# Side-chain replacements in an antibody Fv against an (R)-specific enoyl-CoA hydratase

The target, an (R)-specific enoyl-CoA hydratase from Alphaproteobacteria, or possibly one domain of it: MKNDNITKSFRDMSLGMSSNFERIVTEEHINLFSEVSGDKNPLHLDEDFAKKTIFEGRIAHGMLTASHISAAIVNFAGPGWIYINQSLKFRSPVRIGDRVDTYLEVDKLIPEKFLVQMSTVCSVDKTIIIEGSATIKSPVN

The starting antibody Fv: VH: QVQLQESGAGLVKPSETLSLTCGVAGGSMGSKFWSWIRQPPGKGLEWIGEINHGGLTNYNPSLKSRVTISVDTSKSQFSLKLSSVTAADTAVYYCARRPIPSGSSSAFDYWGQGTLVTVSS VL: DIQMTQSPSILSASVGDRVTITCRASQSVGDDLAWYQQKPGKAPTLVIYDASKLGSGVPSRFSGTESGTEFTLTISSLQPDDFATYYCQQLAGIPFTFGQGTKLEIK

Structure prediction before any mutation:
Amino acid sequence: MKNDNITKSFRDMSLGMSSNFERIVTEEHINLFSEVSGDKNPLHLDEDFAKKTIFEGRIAHGMLTASHISAAIVNFAGPGWIYINQSLKFRSPVRIGDRVDTYLEVDKLIPEKFLVQMSTVCSVDKTIIIEGSATIKSPVN
Amino acid sequence: QVQLQESGAGLVKPSETLSLTCGVAGGSMGSKFWSWIRQPPGKGLEWIGEINHGGLTNYNPSLKSRVTISVDTSKSQFSLKLSSVTAADTAVYYCARRPIPSGSSSAFDYWGQGTLVTVSS
Amino acid sequence: DIQMTQSPSILSASVGDRVTITCRASQSVGDDLAWYQQKPGKAPTLVIYDASKLGSGVPSRFSGTESGTEFTLTISSLQPDDFATYYCQQLAGIPFTFGQGTKLEIK
């Protein structure tokens, strides 16, 4: 894996700075996430089971999709920033083949603690699927 | 203090498009969801949909085929268009704000005063 | 859609009374539940968010509690300003749905 990111310092951060990260959710991703997480809910893995639910077919693990936020943060801030917390609300399902757009925006700076708070919103075709907020801490002053 | 105010025509003919604008004063539009909620006279409340300042939306599935919510951050405004209206769409229309979960989540914390829209021949 | 069922539909009470309004969700909503107060001709105003937290400027006589899918709004000592219609709302699932309302009237 090639590291193209240069790590931002806290001073490089300003209110309203934003980034977009995109990633397609694949059947392979769902299967791998089931193995690594242990979440084997048939809603994500068994099409016959999922067809009988209100979703009428398989959906991705909400937490698989949410994991894109972690990648988006590293892409935005660069390596070494410390992930402190994350809030998540799941609004809509993600299906195999969906392109998930993850939008980050800096909405608060806490200079005395070197913390940055940001909104973290995932969407598919401009429909919100996850809304939330993250706090990250600068690796350097 | 954030203040919201609805504006638009109060009378719309059947089959036409209802169009409203909400002006937002006293705060930025970022990191918030901006919503339309309606209340038929003497009845309860119905959530129509929401938009953030980047243009991402969620709509009530019962209305999705007829609803467009738009935002103009340069004017601190967001809008509602509801197409193909009938008498059932007569209601007081409110705009409202919902913070993203990092703040006062899971609630509409500021509401406009509401505007009555009547659908009549 | 998640259905929100309020009871009672109308509640008559006197100043000083302790009153309780309930709201039941058709499925789990966690703590994603709000209560609003609405006076005639006015917009709703936030009373409770996250099931139990007071909105800004809301008097401490208001409180909210949660047990499973049942939510309760309590006014510990009713004041004249509290006569209004109250709505619960879930924000756990799209569409965000409201209860049908409880009208709190002077006895």

The site lies mostly on β-strands. Target Tyr103, Val121 and Ile128 offer nonpolar surface, while Glu105, Asp107 and Ser119 make a polar patch. Lys89 and the loop residue Arg91 supply positive charge, and Glu131 negative charge.

Antibody residues are marked HC for the heavy chain and LC for the light chain, numbered sequentially along each; unmarked residues are the target's. At the start, HC Thr57 in CDR-H2 makes main-chain hydrogen bonds with Lys126 and Ile128, and HC Leu56 lies against those residues, Val121 and Ser123. HC Arg98 forms a salt bridge with Glu131, LC Asp32 pairs with Lys89, and CDR-L3 gathers around Arg91.

All structures and binding outcomes here are predictions, with no affinity measurements behind them. Each round is compared with the parent, the best design up to that point.

## Round 1: HC phenylalanine 33 to leucine and LC alanine 92 to aspartate

Replacing HC phenylalanine 33 with leucine and LC alanine 92 with aspartate gives a better predicted binder, and both replacements are carried forward. In CDR-H1, the phenylalanine rests on Ile128 and Glu131, which the smaller leucine only grazes. In CDR-L3, the alanine hardly reaches Arg91, whereas the aspartate makes a salt bridge with Lys89 and a backbone hydrogen bond to Arg91. An acid beside this basic patch is the tempting explanation, but neither replacement is tested alone, so the credit cannot be divided.

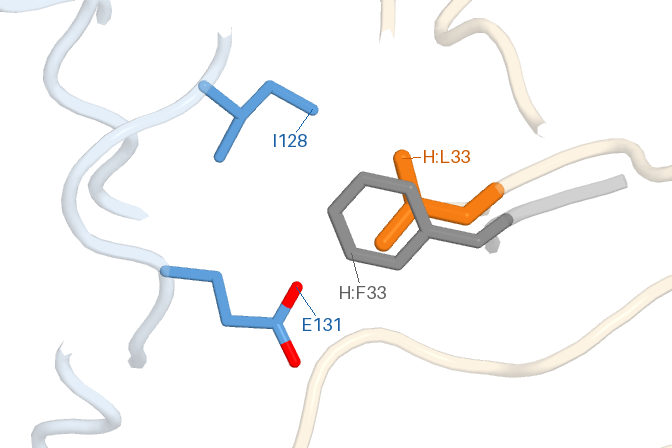
HC phenylalanine 33 to leucine, with the old side chain in gray, the new one in orange, and target Ile128 and Glu131 in blue. Only one of the repeated predictions is pictured each time, with dashes for its possible hydrogen bonds; the text counts only contacts that most of the models share.

## Round 2: HC asparagine 52 to leucine

Predicted affinity rises when HC asparagine 52 becomes leucine, making this the new parent. The CDR-H2 asparagine only brushes Val121, while the leucine settles against both Val121 and Tyr103. A valine and an aromatic ring offer an amide little in exchange for the water it must shed, so a hydrocarbon of similar size is probably the better match.

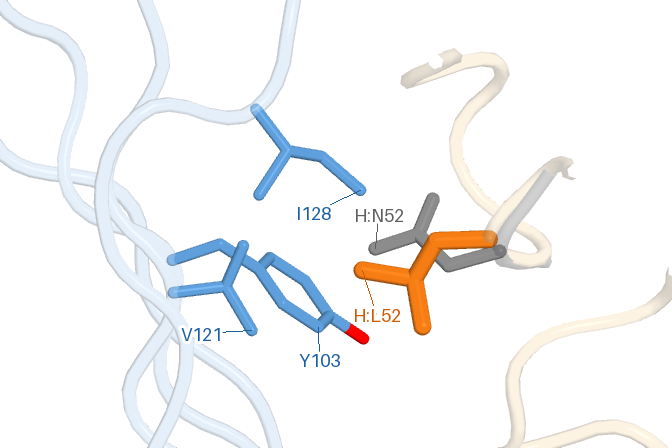
HC asparagine 52 to leucine, with target Tyr103, Val121 and Ile128.

## Round 3: HC serine 31 to glycine

Changing HC serine 31 to glycine is disfavored by the calculation, so the serine stays. From CDR-H1, it hydrogen-bonds to Glu105 and Ser119, adds a backbone hydrogen bond to Glu105, and leans on Asp107. Glycine keeps only a faint touch on these residues. HC Asn58 picks up packing on Ile128, but that apparently cannot make up for releasing the polar patch.

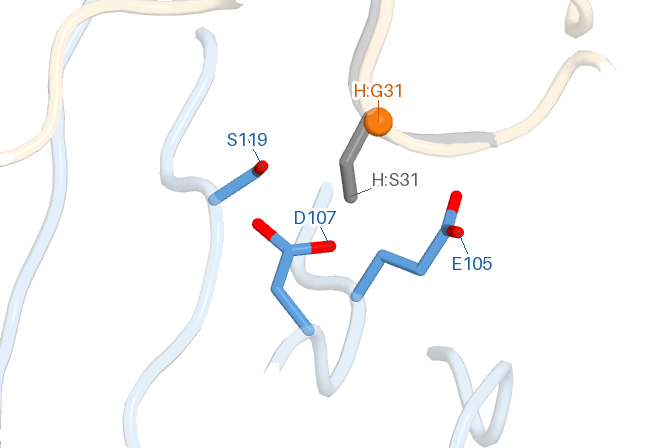
HC serine 31 to glycine, with target Glu105, Asp107 and Ser119.

## Round 4: LC isoleucine 94 to tyrosine

With LC isoleucine 94 changed to tyrosine, the Fv is predicted to bind more weakly, and the parent stands. Either side chain lies against Arg91 from CDR-L3, so the ring finds no new partner. Meanwhile the main-chain hydrogen bond between HC Thr57 and Ile128 disappears. The extra bulk may shift the Fv enough to disturb the backbone pairing made by the other chain.

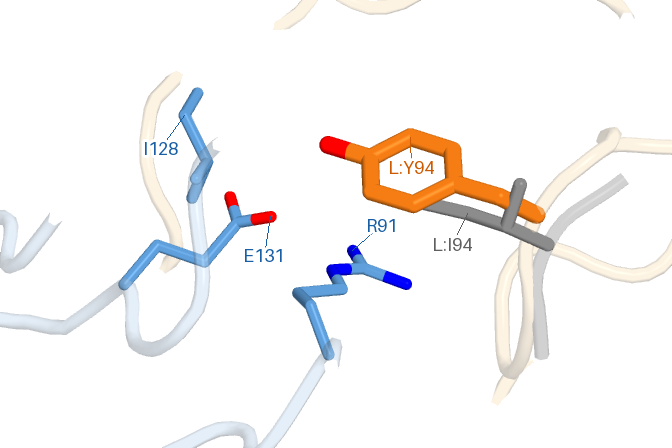
LC isoleucine 94 to tyrosine, with target Arg91, Ile128 and Glu131.

## Round 5: HC proline 101 to alanine

Computed binding goes up on changing HC proline 101 to alanine, and the replacement is kept. Both residues sit against Glu131, but the backbone hydrogen bonding at this CDR-H3 position moves from Ser87 and Ser133 to Glu131. Alanine has the amide hydrogen that proline lacks and allows more backbone freedom, which may let the loop seat better. The gain comes even though HC Ser31 loses its backbone bond to Glu105 and its packing on Asp107.

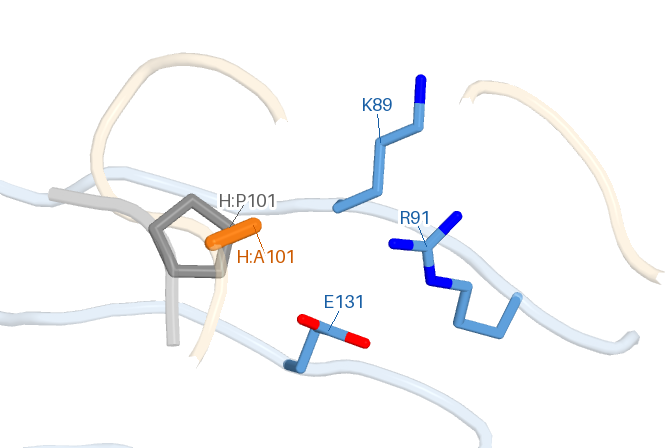
HC proline 101 to alanine, with target Lys89, Arg91 and Glu131.

## Round 6: HC leucine 33 to alanine

Trimming HC leucine 33 to alanine gives a far poorer predicted binder, so the leucine remains. Its contact with Ile128 and Glu131 is light, and alanine has no lasting contact at all. The larger changes are elsewhere: HC Thr57 loses its main-chain bond to Ile128, HC Ser31 its hydrogen bond to Glu105, and HC Ile100 its packing on Gly132. New packing by HC Ser31 on Asp107 and HC Leu52 on Ile128 does not compensate. A bulky residue here probably props up the neighboring loops.

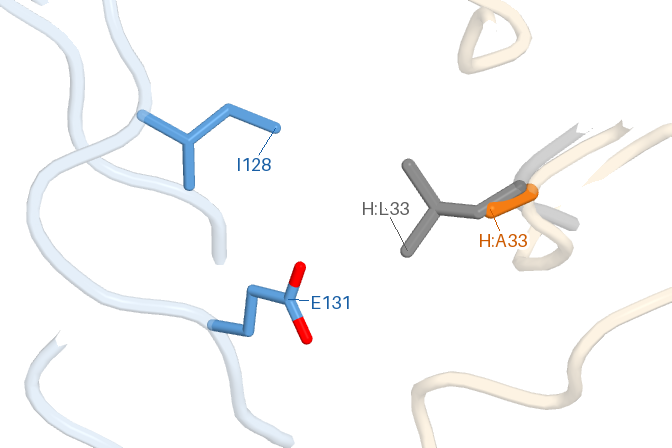
HC leucine 33 to alanine, with target Ile128 and Glu131.

## Round 7: HC serine 102 to threonine

Taking HC serine 102 to threonine leaves predicted affinity about the same, and the parent is retained. The CDR-H3 serine hydrogen-bonds to Ser133, while threonine merely skims Ser87 and Ser133. A bond between hydroxyls may be worth little when water can take the place of either partner.

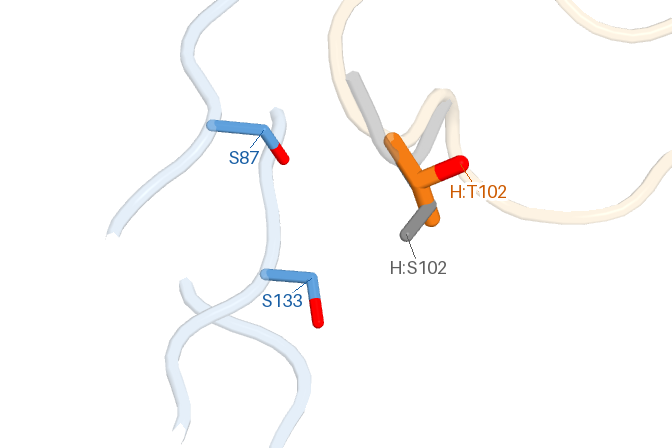
HC serine 102 to threonine, with target Ser87 and Ser133.

## Round 8: HC serine 31 to asparagine

The calculation is essentially indifferent to changing HC serine 31 to asparagine, which is not adopted. The amide preserves the hydrogen bonds to Glu105 and Ser119 and adds packing against Glu105 and Asp107. The added contact may be offset by the cost of partly burying a larger polar group.

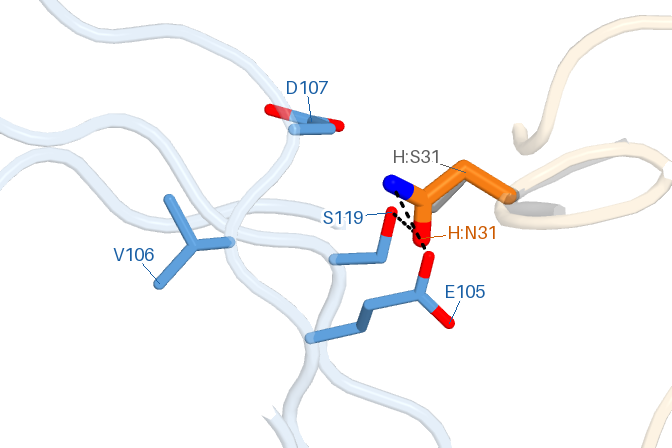
HC serine 31 to asparagine, with target Glu105, Val106, Asp107 and Ser119.

## Round 9: HC serine 104 to aspartate

Computed binding holds roughly steady when HC serine 104 becomes aspartate, and the parent is unchanged. Although the position belongs to CDR-H3, neither residue stays in touch with the target. The new charge presumably has no partner close enough to matter.

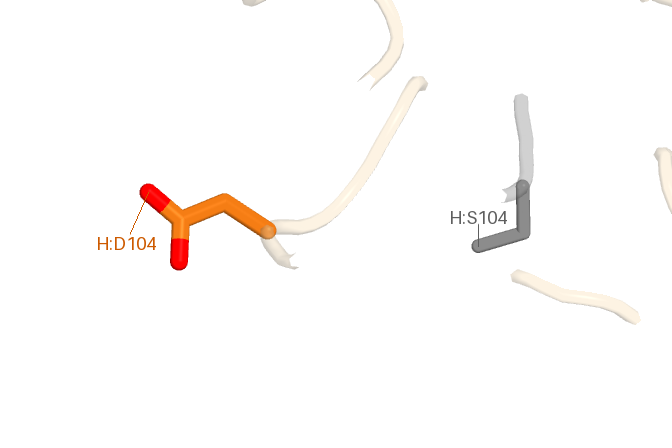
HC serine 104 to aspartate, with the old binder superposed on the new pose and no target residue near enough to draw.

## Round 10: HC serine 31 to threonine

The Fv with HC serine 31 changed to threonine is predicted to bind more tightly and becomes the parent. Threonine keeps the hydrogen bond to Ser119, gives up the one to Glu105, and packs against both residues. Set beside glycine and asparagine, this suggests that the patch rewards a compact fit: the branched side chain fills space near the backbone without introducing a larger polar group.

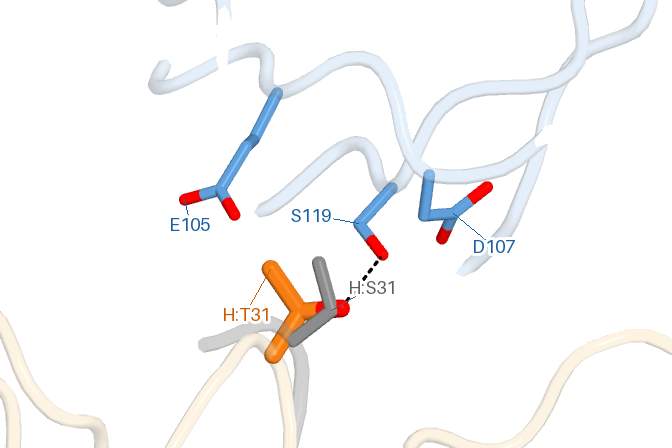
HC serine 31 to threonine, with target Glu105, Asp107 and Ser119.

## Round 11: HC glycine 55 to aspartate

Predicted affinity falls sharply on changing HC glycine 55 to aspartate, and the replacement is dropped. The CDR-H2 glycine scarcely meets Lys126, whereas aspartate lies against it and forms a salt bridge. HC His53 also gains packing on Tyr103, though HC Leu56 comes off Ser123. These contacts do not explain so large a loss. One possibility is that the loop needs a backbone conformation that glycine adopts more easily.

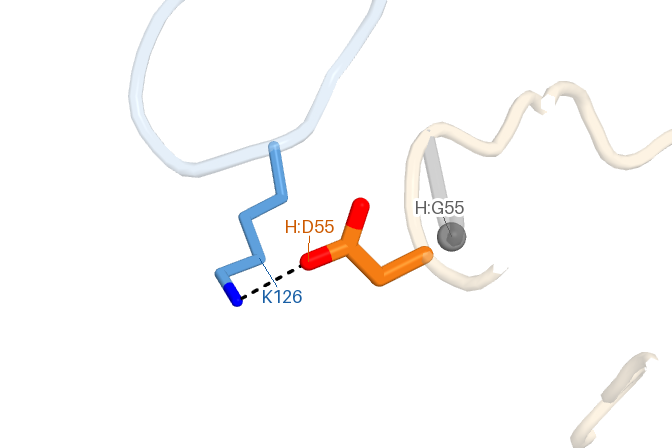
HC glycine 55 to aspartate, with target Lys126.

## Round 12: HC asparagine 58 to tryptophan

Enlarging HC asparagine 58 to tryptophan is strongly disfavored by the calculation, so the parent stands. The asparagine, in CDR-H2, makes glancing contact with Arg91, Thr127 and Ile128. The variant cannot be placed reliably on the target, leaving no new contacts to interpret. An indole may simply be too large next to the backbone pairing at HC Thr57.

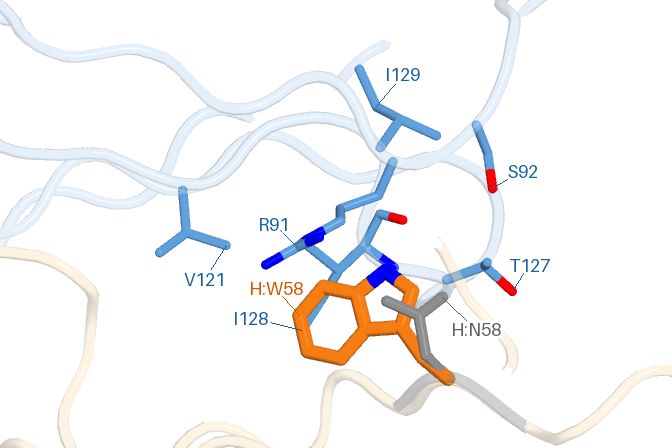
HC asparagine 58 to tryptophan, with the variant superposed on the parent's pose beside target Arg91, Ser92, Val121, Thr127, Ile128 and Ile129.

## Round 13: LC glycine 93 to tryptophan

Computed binding goes down when LC glycine 93 becomes tryptophan, and the glycine is retained. It has only slight contact with Arg91, while the tryptophan spreads over Phe90, Arg91 and Ser92. HC Asn58 also gains a hydrogen bond to the Ile128 backbone, and HC Ala101 meets Lys89. The added contacts leave the decline unexplained, though strain in CDR-L3 could outweigh them.

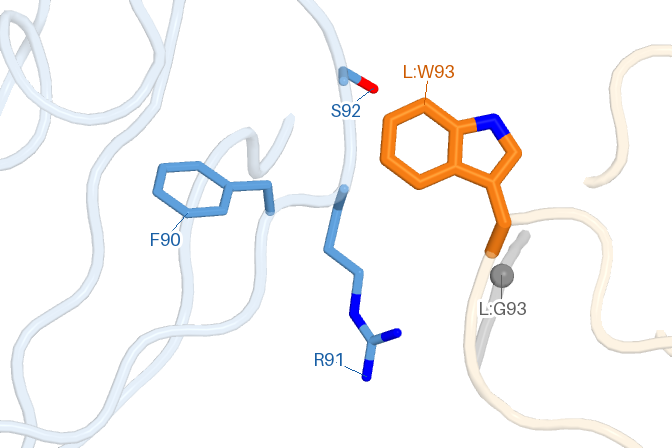
LC glycine 93 to tryptophan, with target Phe90, Arg91 and Ser92.

## Round 14: HC glycine 54 to isoleucine

Changing HC glycine 54 to isoleucine yields a better predicted binder, and the replacement is kept. The glycine has no persistent target contact, but isoleucine reaches from CDR-H2 onto Tyr103. Its neighbor HC His53 now packs against that tyrosine and hydrogen-bonds to it, and HC Asn58 bonds to the Ile128 backbone, while HC Thr31 loses its hydrogen bond to Ser119. Covering the aromatic ring with a nonpolar side chain plausibly drives the gain, helped by the adjustments around it.

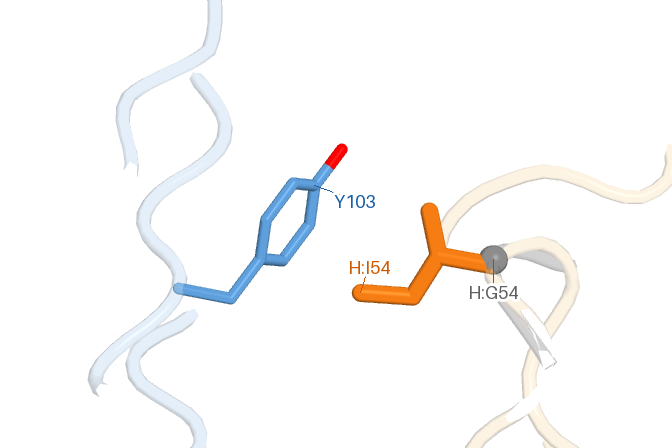
HC glycine 54 to isoleucine, with target Tyr103.

## The resulting design

The best design overall comes from round 14 and carries HC Thr31, Leu33, Leu52, Ile54 and Ala101, together with LC Asp92. It is predicted to bind far more tightly than the starting Fv, and its interface is modelled with confidence.

Its sequence: VH: QVQLQESGAGLVKPSETLSLTCGVAGGSMGTKLWSWIRQPPGKGLEWIGEILHIGLTNYNPSLKSRVTISVDTSKSQFSLKLSSVTAADTAVYYCARRPIASGSSSAFDYWGQGTLVTVSS VL: DIQMTQSPSILSASVGDRVTITCRASQSVGDDLAWYQQKPGKAPTLVIYDASKLGSGVPSRFSGTESGTEFTLTISSLQPDDFATYYCQQLDGIPFTFGQGTKLEIK

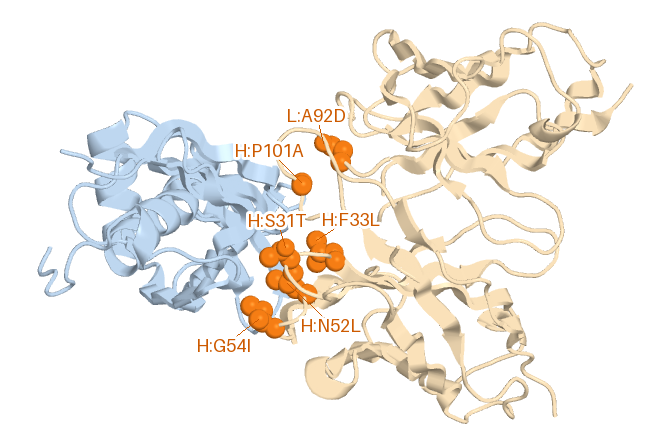
The whole final complex, with the target in pale blue, the binder in pale orange, and side chains that differ from the start as orange spheres.

## What this target wants from a binder

The predictions favor a CDR-H2 that combines nonpolar packing with backbone pairing. Aliphatic side chains at HC 52, 54 and 56 cover Val121, Tyr103 and Ile128, respectively. HC His53 hydrogen-bonds to Tyr103 and Glu105, and HC Thr57 pairs with the main chain of Lys126 and Ile128.

In CDR-H1, threonine is the preferred residue among those tried at HC 31, and HC 33 appears to need bulk such as leucine's. In CDR-H3, alanine is favored over proline at HC 101, where it joins HC Arg98 and HC Ile100 at Glu131. The light chain of the best design meets the basic patch with acids, LC Asp32 and LC Asp92, at Lys89, and with nonpolar LC Ile94 and LC Phe96 along Arg91.

The calculation disfavors cutting HC 31 down to glycine or HC 33 to alanine, putting aspartate at HC 55, and introducing large aromatics at HC 58, LC 93 or LC 94. It is indifferent to the replacements tried at HC 102 and HC 104. A new salt bridge or a broader contact does not by itself raise predicted affinity here; the favored replacements are modest in size and leave the CDR-H2 backbone pairing intact.